The target is a bacterial arsenate reductase: MSTNTLTIWHNPRCSKSRQTLQIIEDSGAEPAIVKYLETPPNAAELKAALSKLGISARDLLRKGEEEYKTLNLANADLSEDALIDAMVAHPKLIERPVVIKGDRAVLGRPPENVNELL

The starting binder is a 72-residue minibinder: SDRLYERAYEQFYDRIEDEFGDDPELYEEFRRMQERFVRRARREGRRYSEQEVLDEGYRMLDYLRRKARRRQ

Computed backbone of the complex, before any changes:
Amino acid sequence: MSTNTLTIWHNPRCSKSRQTLQIIEDSGAEPAIVKYLETPPNAAELKAALSKLGISARDLLRKGEEEYKTLNLANADLSEDALIDAMVAHPKLIERPVVIKGDRAVLGRPPENVNELL
Amino acid sequence: SDRLYERAYEQFYDRIEDEFGDDPELYEEFRRMQERFVRRARREGRRYSEQEVLDEGYRMLDYLRRKARRRQ
Repeated sequence: MSTNTLTIWHNPRCSKSRQTLQIIEDSGAEPAIVKYLETPPNAAELKAALSKLGISARDLLRKGEEEYKTLNLANADLSEDALIDAMVAHPKLIERPVVIKGDRAVLGRPPENVNELL
Repeated sequence: SDRLYERAYEQFYDRIEDEFGDDPELYEEFRRMQERFVRRARREGRRYSEQEVLDEGYRMLDYLRRKARRRQ
């Protein structure tokens, strides 16, 4: 895959994800669209995305999902890898959209963050 | 603090969108429930933990599910 190709981890039900995709398409780019709830990332892919985003796994967690409570993810003693494994097993825990271009990534919240990659 | 409640609100705003789509009535109902909770907390002088605030959010989602079913 070309390092100049944008990839978006997309949720069509999410307005921020749709708005981010619209910005990419309006720029003339044709992104690789990954519906990560159907085709979830593996641990290596998620770890790479976090590194490119420059954030921790905890910063990517969606706390409004019931699994955040039932898996006790608020526990500060959980390792980075434990949080990554939880998101791999329960991809709805992953904040979206993640947009990746080569060695760089942004979170499209707000959607205009994606302009940094265009 | 007020930032704690605001951050929790943002988490559940997205959850409402995922579960119910763009439903202005349910967004407004959630907003009213959240405002009442914050007002009650301030009147009582009670400091809630992040998990306690999230637990209220999960309860509010459960209420919205029942309300949405009754509208059918």

The site on the target is mostly polar and charged. One part is the loop from Leu61 to Glu65, followed by helical Glu66, Tyr68 and Lys69. The other includes Asn11, Arg13, Cys14 and Ser15, with Glu95, Arg96 and Arg109 nearby. Binder helix 1 reaches across both parts, while helix 3 lies against the stretch from target Lys63 to Lys69. All the structures and binding outcomes here come from computation, and none has been measured.

Under the first substitution, E35Q, predicted affinity for the target holds steady. Binder position 35 is on helix 2, and neither glutamate nor glutamine keeps up a contact with the target there. Removing the charge seems to matter little, and the starting design remains the parent sequence.

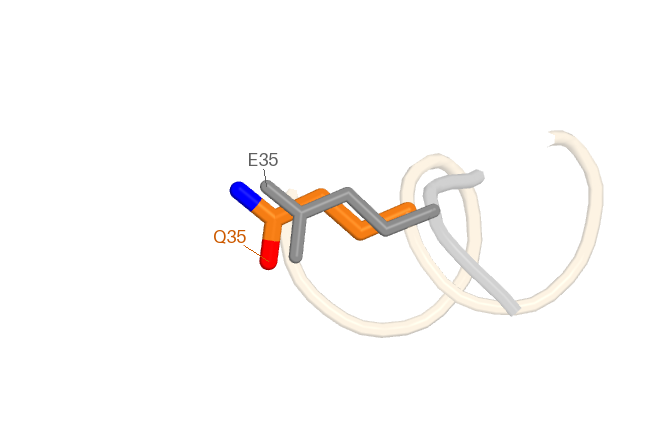
Close-up of E35Q, with the old side chain in gray and the new one in orange; target residues, blue in these close-ups, are too distant to appear here. Only one of the repeated predictions is pictured each time, with dashes for its possible hydrogen bonds; only those that persist from model to model count as bonds in the text.

With R15Y in place, the binder is predicted to fall far short of the parent sequence. Arg15, on binder helix 1, lies against target Gly64 and Glu65, hydrogen-bonds to the Gly64 backbone and forms a salt bridge with Glu65. The tyrosine variant cannot be placed reliably on the target. A rigid aromatic ring may fit poorly where a flexible arginine follows the loop, so Arg15 stays.

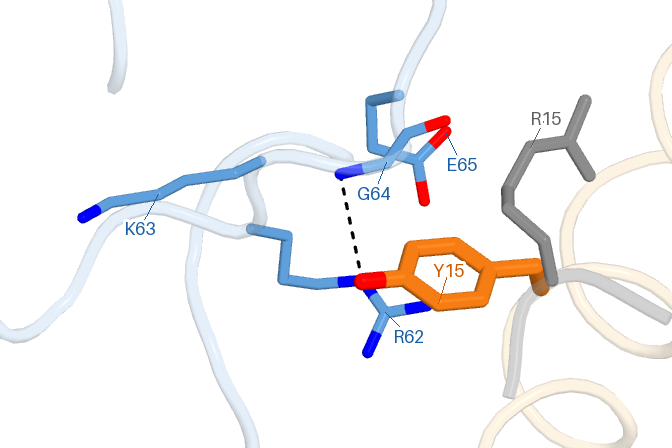
R15Y beside target Arg62, Lys63, Gly64 and Glu65.

Given E17R, the binder is expected to bind the target much less readily. Glu17 on binder helix 1 rests against target Cys14 and Ser15 and hydrogen-bonds to the serine's backbone and side chain. With arginine, no dependable binding arrangement emerges. The likely trouble is that a hydrogen-bond acceptor becomes a longer, positive donor in a region already flanked by target Arg13 and Arg18. The substitution is dropped.

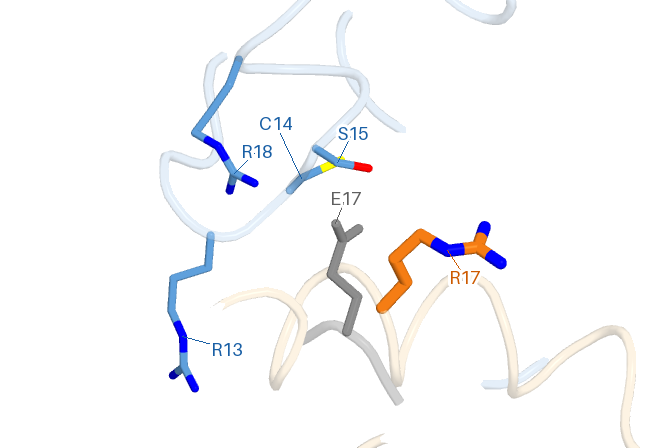
E17R with target Arg13, Cys14, Ser15 and Arg18.

When it comes to F20D, modelled binding gets worse. Binder position 20, on helix 1, only grazes target Arg13 with either side chain, and the changes show up elsewhere. Binder Gln11 loses its hydrogen bond to the target Gly64 backbone, while binder Arg15 and Leu54 lose their packing against target Gly64 and Tyr68, respectively. Binder Asp18 gains a hydrogen bond to target Asn11, but binder Glu19 comes near the like-charged target Glu65. The phenylalanine, which is retained, may help hold the binder's helices in position.

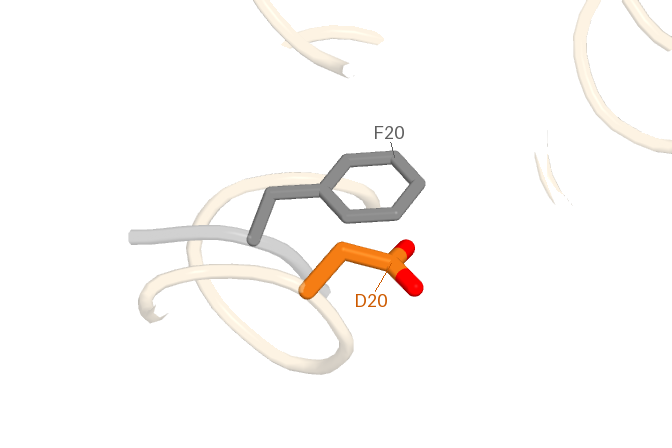
F20D, with no target residue near enough to draw.

Under Y13Q, predicted affinity goes up. Although position 13 is on binder helix 1, neither tyrosine nor glutamine makes a lasting contact with the target, so the contacts do not explain the gain. This variant becomes the parent sequence.

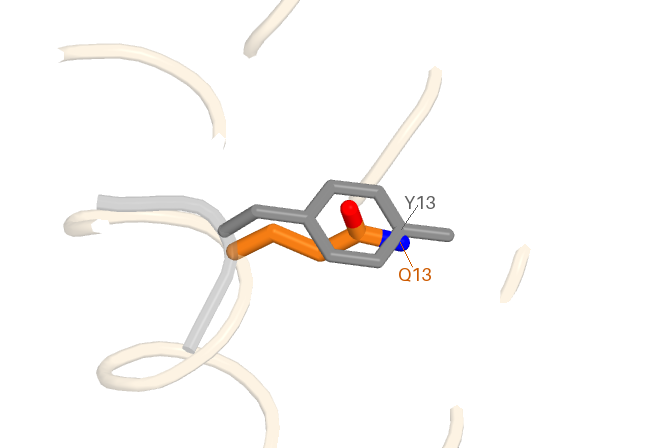
Y13Q, with no target residue within drawing range.

With Q51A and K67L in place, the binder appears in the model to outbind the parent sequence. Both positions are on binder helix 3. Gln51 brushes target Tyr68, Lys69 and Ala74, and alanine gives up that marginal contact, while position 67 has no persistent target contact before or after. Alanine and leucine both suit helices, which might steady this one, but their contributions cannot be separated. Both are carried forward.

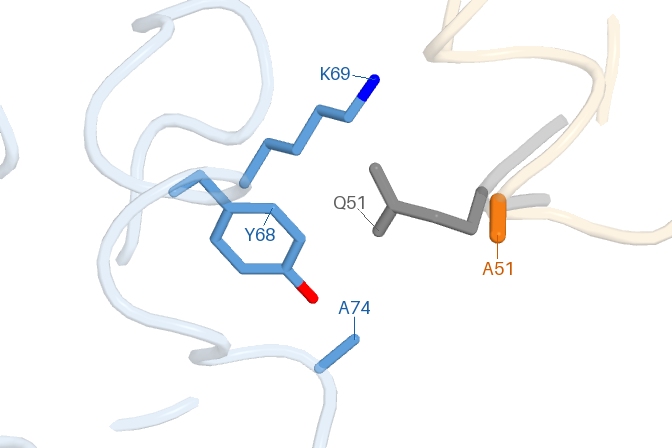
Q51A near target Tyr68, Lys69 and Ala74.

Carrying Y58F, the binder is predicted to bind far less readily. Tyr58 on binder helix 3 sits against target Gly64, Glu66 and Lys69 and hydrogen-bonds to the backbone of target Lys63. Phenylalanine still meets target Gly64 and Glu66, but it trades Lys69 for Glu65 and has no hydroxyl for the hydrogen bond. Binder Asp62 also stops sitting close to the like-charged target Glu66, which evidently does not compensate. The hydroxyl probably fixes the ring against the loop, and Tyr58 is kept.

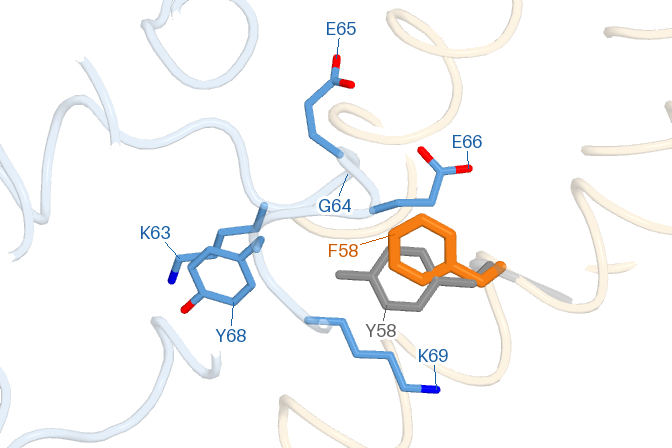
Y58F among target Lys63, Gly64, Glu65, Glu66, Tyr68 and Lys69.

As for E50R, computed binding gets much worse. Glu50 on binder helix 3 lies along target Lys63 and forms a salt bridge with it. Arginine would set a positive charge against that lysine, and the variant yields no trustworthy complex. Turning attraction into repulsion is the natural explanation, and the parent sequence is unchanged.

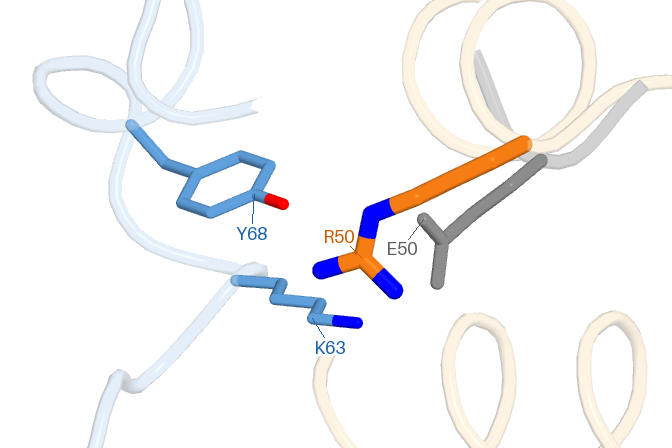
E50R laid onto the earlier design's pose, beside target Lys63 and Tyr68.

Under Q34F, modelled affinity rises. Position 34 on binder helix 2 makes no sustained target contact as either residue. The only contact change is that binder Arg15 loses its hydrogen bond to the target Gly64 backbone, which hardly explains a gain. Better packing within the binder is possible, though that is a guess. Q34F joins Y13Q, Q51A and K67L in the parent sequence.

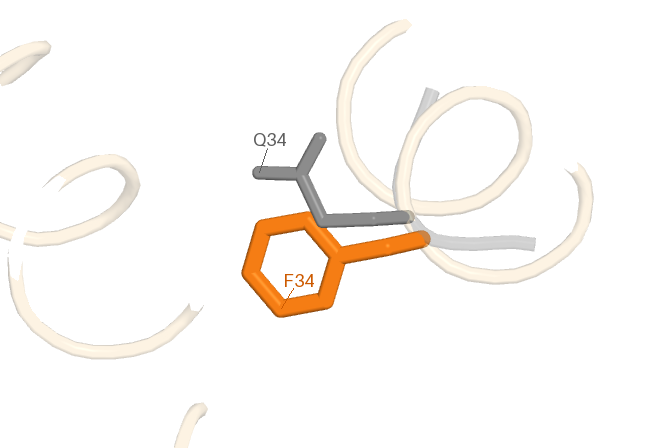
Q34F, with no target residue close enough to show.

With E17Q and R65N in place, the binder is expected to underperform the parent sequence. Binder Gln17 keeps the packing against target Cys14 and Ser15 and the hydrogen bonds to Ser15, but lacks the negative charge. On binder helix 3, Arg65 forms a salt bridge with target Glu66 that asparagine loses. Binder Arg15 also regains its hydrogen bond to the target Gly64 backbone while ceasing to pack against that residue. Either lost charge could be responsible, and neither substitution is kept.

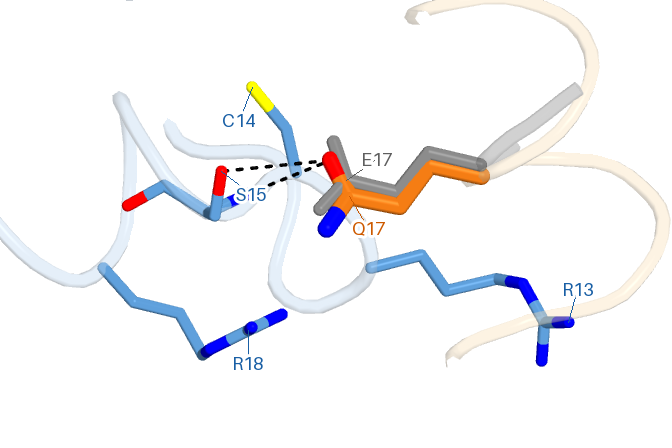
E17Q facing target Arg13, Cys14, Ser15 and Arg18.

Given R15Y again, now on the updated parent sequence, the binder is predicted to bind much less readily. Here binder Arg15 rests on target Gly64 and Glu65 and forms salt bridges with Glu65 and Glu66. Tyrosine again leaves the binder without a reliable placement and is discarded. Seeing this in both backgrounds suggests a local mismatch between the ring and the loop.

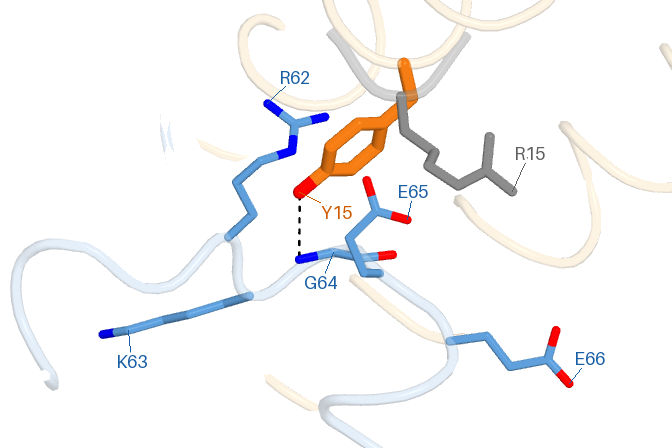
R15Y alongside the target stretch from Arg62 to Glu66.

When it comes to R15K with E50Y, predicted binding gets far worse. Binder Lys15 keeps the packing and salt bridge with target Glu65 but no longer reaches Gly64 or Glu66. Binder Tyr50 still lies against target Lys63, yet cannot form the salt bridge that glutamate makes. Charge pairing is thus reduced on both contacting helices, and the blame cannot be divided. The pair is dropped.

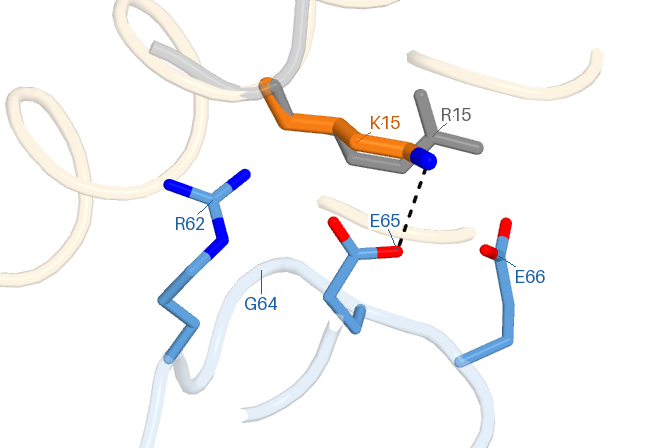
R15K with target Arg62, Gly64, Glu65 and Glu66.

Under Y58F, repeated now that Phe34 is present, computed affinity goes down. The binder again loses the hydrogen bond to the target Lys63 backbone, and the ring again exchanges target Lys69 for Glu65. Binder Arg15 recovers its hydrogen bond to the target Gly64 backbone but stops packing against Glu65, and binder Asp62 is no longer near target Glu66. The penalty is smaller this time, but both results argue for the hydroxyl, and tyrosine stays.

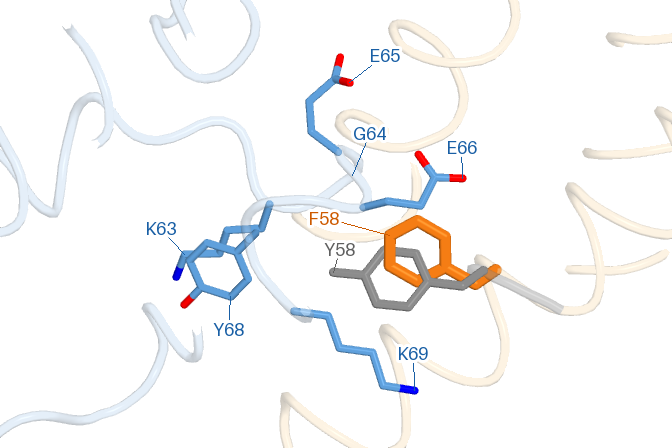
Y58F against target Lys63 through Glu66, with Tyr68 and Lys69.

With R15K and E17M in place, the modelled binder appears weaker than the parent sequence. Binder Lys15 again holds only target Glu65. Binder Met17 merely skims target Arg13, giving up the packing at Cys14 and Ser15 and the hydrogen bonds to Ser15, as might be expected of a largely nonpolar side chain. Binder Asp14 picks up salt bridges with target Arg62 and Arg96, apparently too little to make up the difference. Either substitution may contribute, and both are left behind.

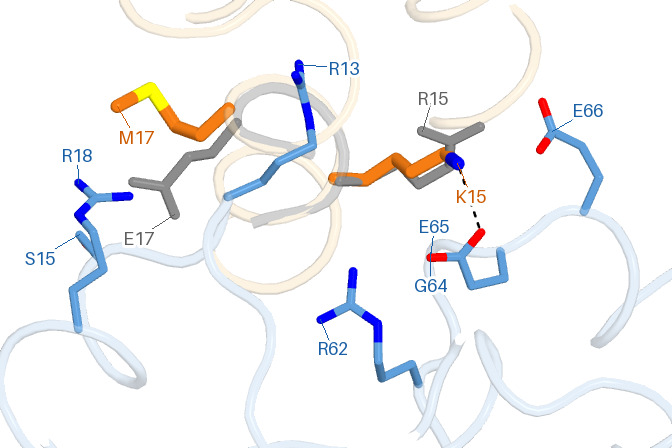
R15K and E17M with target Arg13, Ser15, Arg18, Arg62, Gly64, Glu65 and Glu66.

Carrying D14S and E17D, the binder is expected to bind far less readily. Asp14 on binder helix 1 forms a salt bridge with target Arg109 while sitting near the like-charged Glu95. Serine exchanges those interactions for hydrogen bonds to target Arg62 and Arg96. Binder Asp17 keeps the charge but is a methylene shorter than glutamate, and it makes only glancing contact with target Arg13 and Ser15. This suggests that reach matters at position 17, although the lost Arg109 pairing could also be costly. Neither change is adopted.

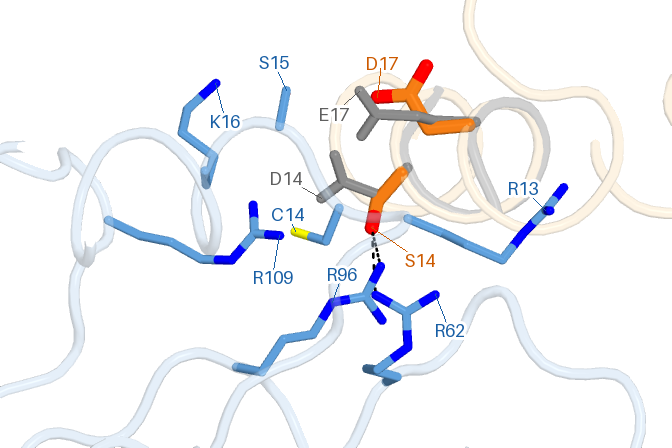
D14S and E17D among target Arg13, Cys14, Ser15, Lys16, Arg62, Arg96 and Arg109.

Turning to E17I with L54E, modelled binding gets much worse. In the parent sequence, binder Glu17 hydrogen-bonds to target Ser15, and Leu54 on binder helix 3 nestles against target Lys63 and Tyr68. The variant gives no convincing bound structure, so its contacts are unknown. Isoleucine has no side-chain group for hydrogen bonding, and glutamate puts a charge into a nonpolar contact. Either could be enough, and the pair is discarded.

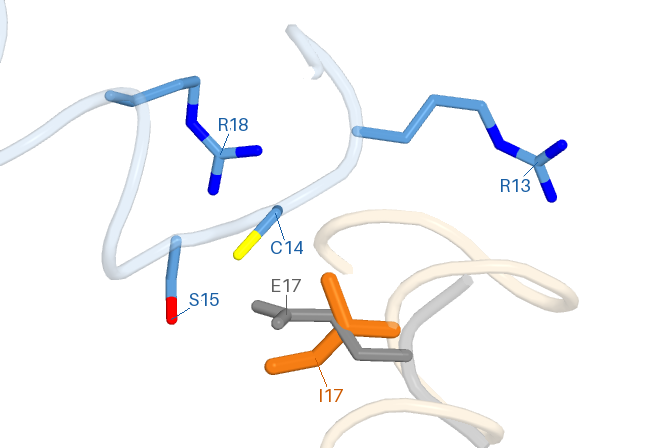
E17I near target Arg13, Cys14, Ser15 and Arg18.

Under R15T, predicted affinity stays about level. Binder Thr15 loses arginine's salt bridges to target Glu65 and Glu66, but hydrogen-bonds to target Arg62 and the Gly64 backbone. Binder Asp55 and Tyr58 add packing against target Lys69 and Glu65, respectively. A positive charge at position 15 therefore seems dispensable if a small polar residue can engage the loop another way. With no clear gain, the parent sequence keeps arginine.

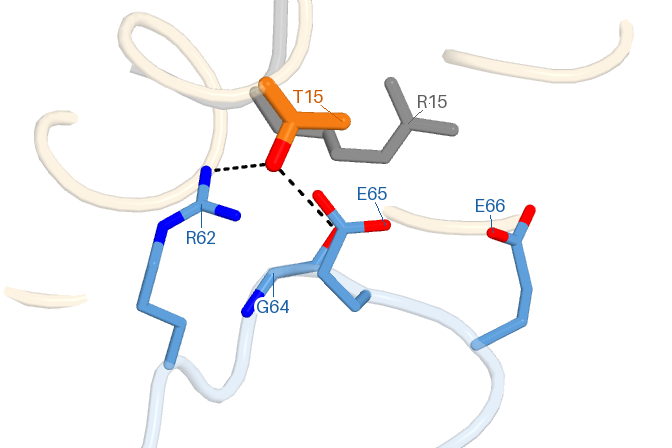
R15T beside target Arg62, Gly64, Glu65 and Glu66.

With L54G in place, the binder is predicted to underperform the parent sequence by a wide margin. Glycine removes the side chain that rests against target Lys63 and Tyr68, and the binder's position on the target becomes uncertain. Lost nonpolar packing is a plausible cause, and glycine may also loosen binder helix 3. Leu54 is retained.

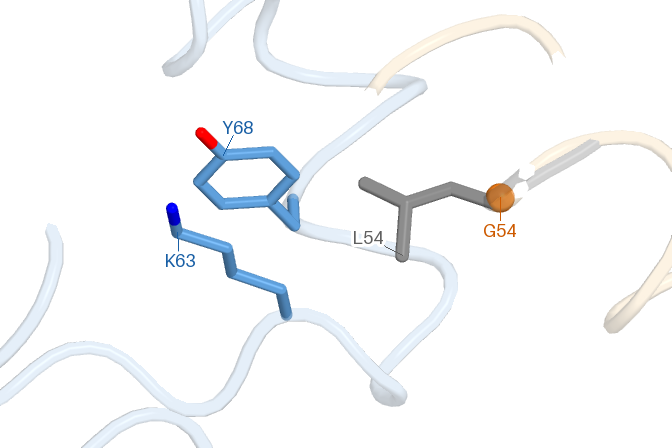
L54G superimposed on the earlier design's pose, with target Lys63 and Tyr68.

The best design overall carries Y13Q, Q34F, Q51A and K67L. It is predicted to bind far better than the starting binder, and its interface is modelled with confidence.

Its sequence is: SDRLYERAYEQFQDRIEDEFGDDPELYEEFRRMFERFVRRARREGRRYSEAEVLDEGYRMLDYLRRLARRRQ

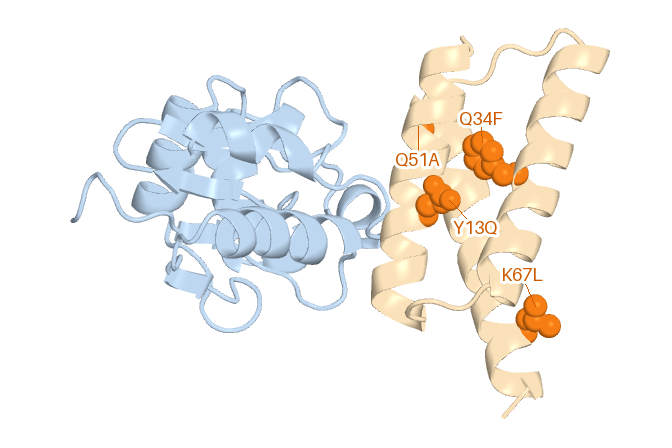
The whole final complex, with the target in pale blue, the binder in pale orange and the side chains that differ from the start as orange spheres.

The predictions favor a binder that meets this target's loops with well-placed polar groups. On binder helix 1, that means glutamate at 17 to reach target Ser15, and Gln11 to hydrogen-bond to the backbone of target Lys63 and Gly64, with binder Phe12 resting on that glycine. Binder Asp14 pairs with target Arg109, and binder Asp18 with target Arg62 and Arg96. Binder position 15 accepts either arginine, which pairs with target Glu65 and Glu66, or a hydrogen-bonding threonine.

On binder helix 3, the predictions favor surrounding target Lys63 with an acid at 50 for its charge, leucine at 54 for nonpolar packing, and tyrosine at 58 for its backbone. Binder Asp55 and Arg65 add salt bridges to target Lys69 and Glu66. Binder positions 11, 12, 18 and 55 are never varied, so their roles rest on modelled contacts alone.

The clearest things to avoid in the binder are charge reversal at 17 or 50, tyrosine at 15, glycine at 54, loss of the hydroxyl at 58, and aspartate in place of Phe20. Every predicted gain comes from positions with little or no target contact, so the results favor preserving the contact residues and refining the helices that carry them.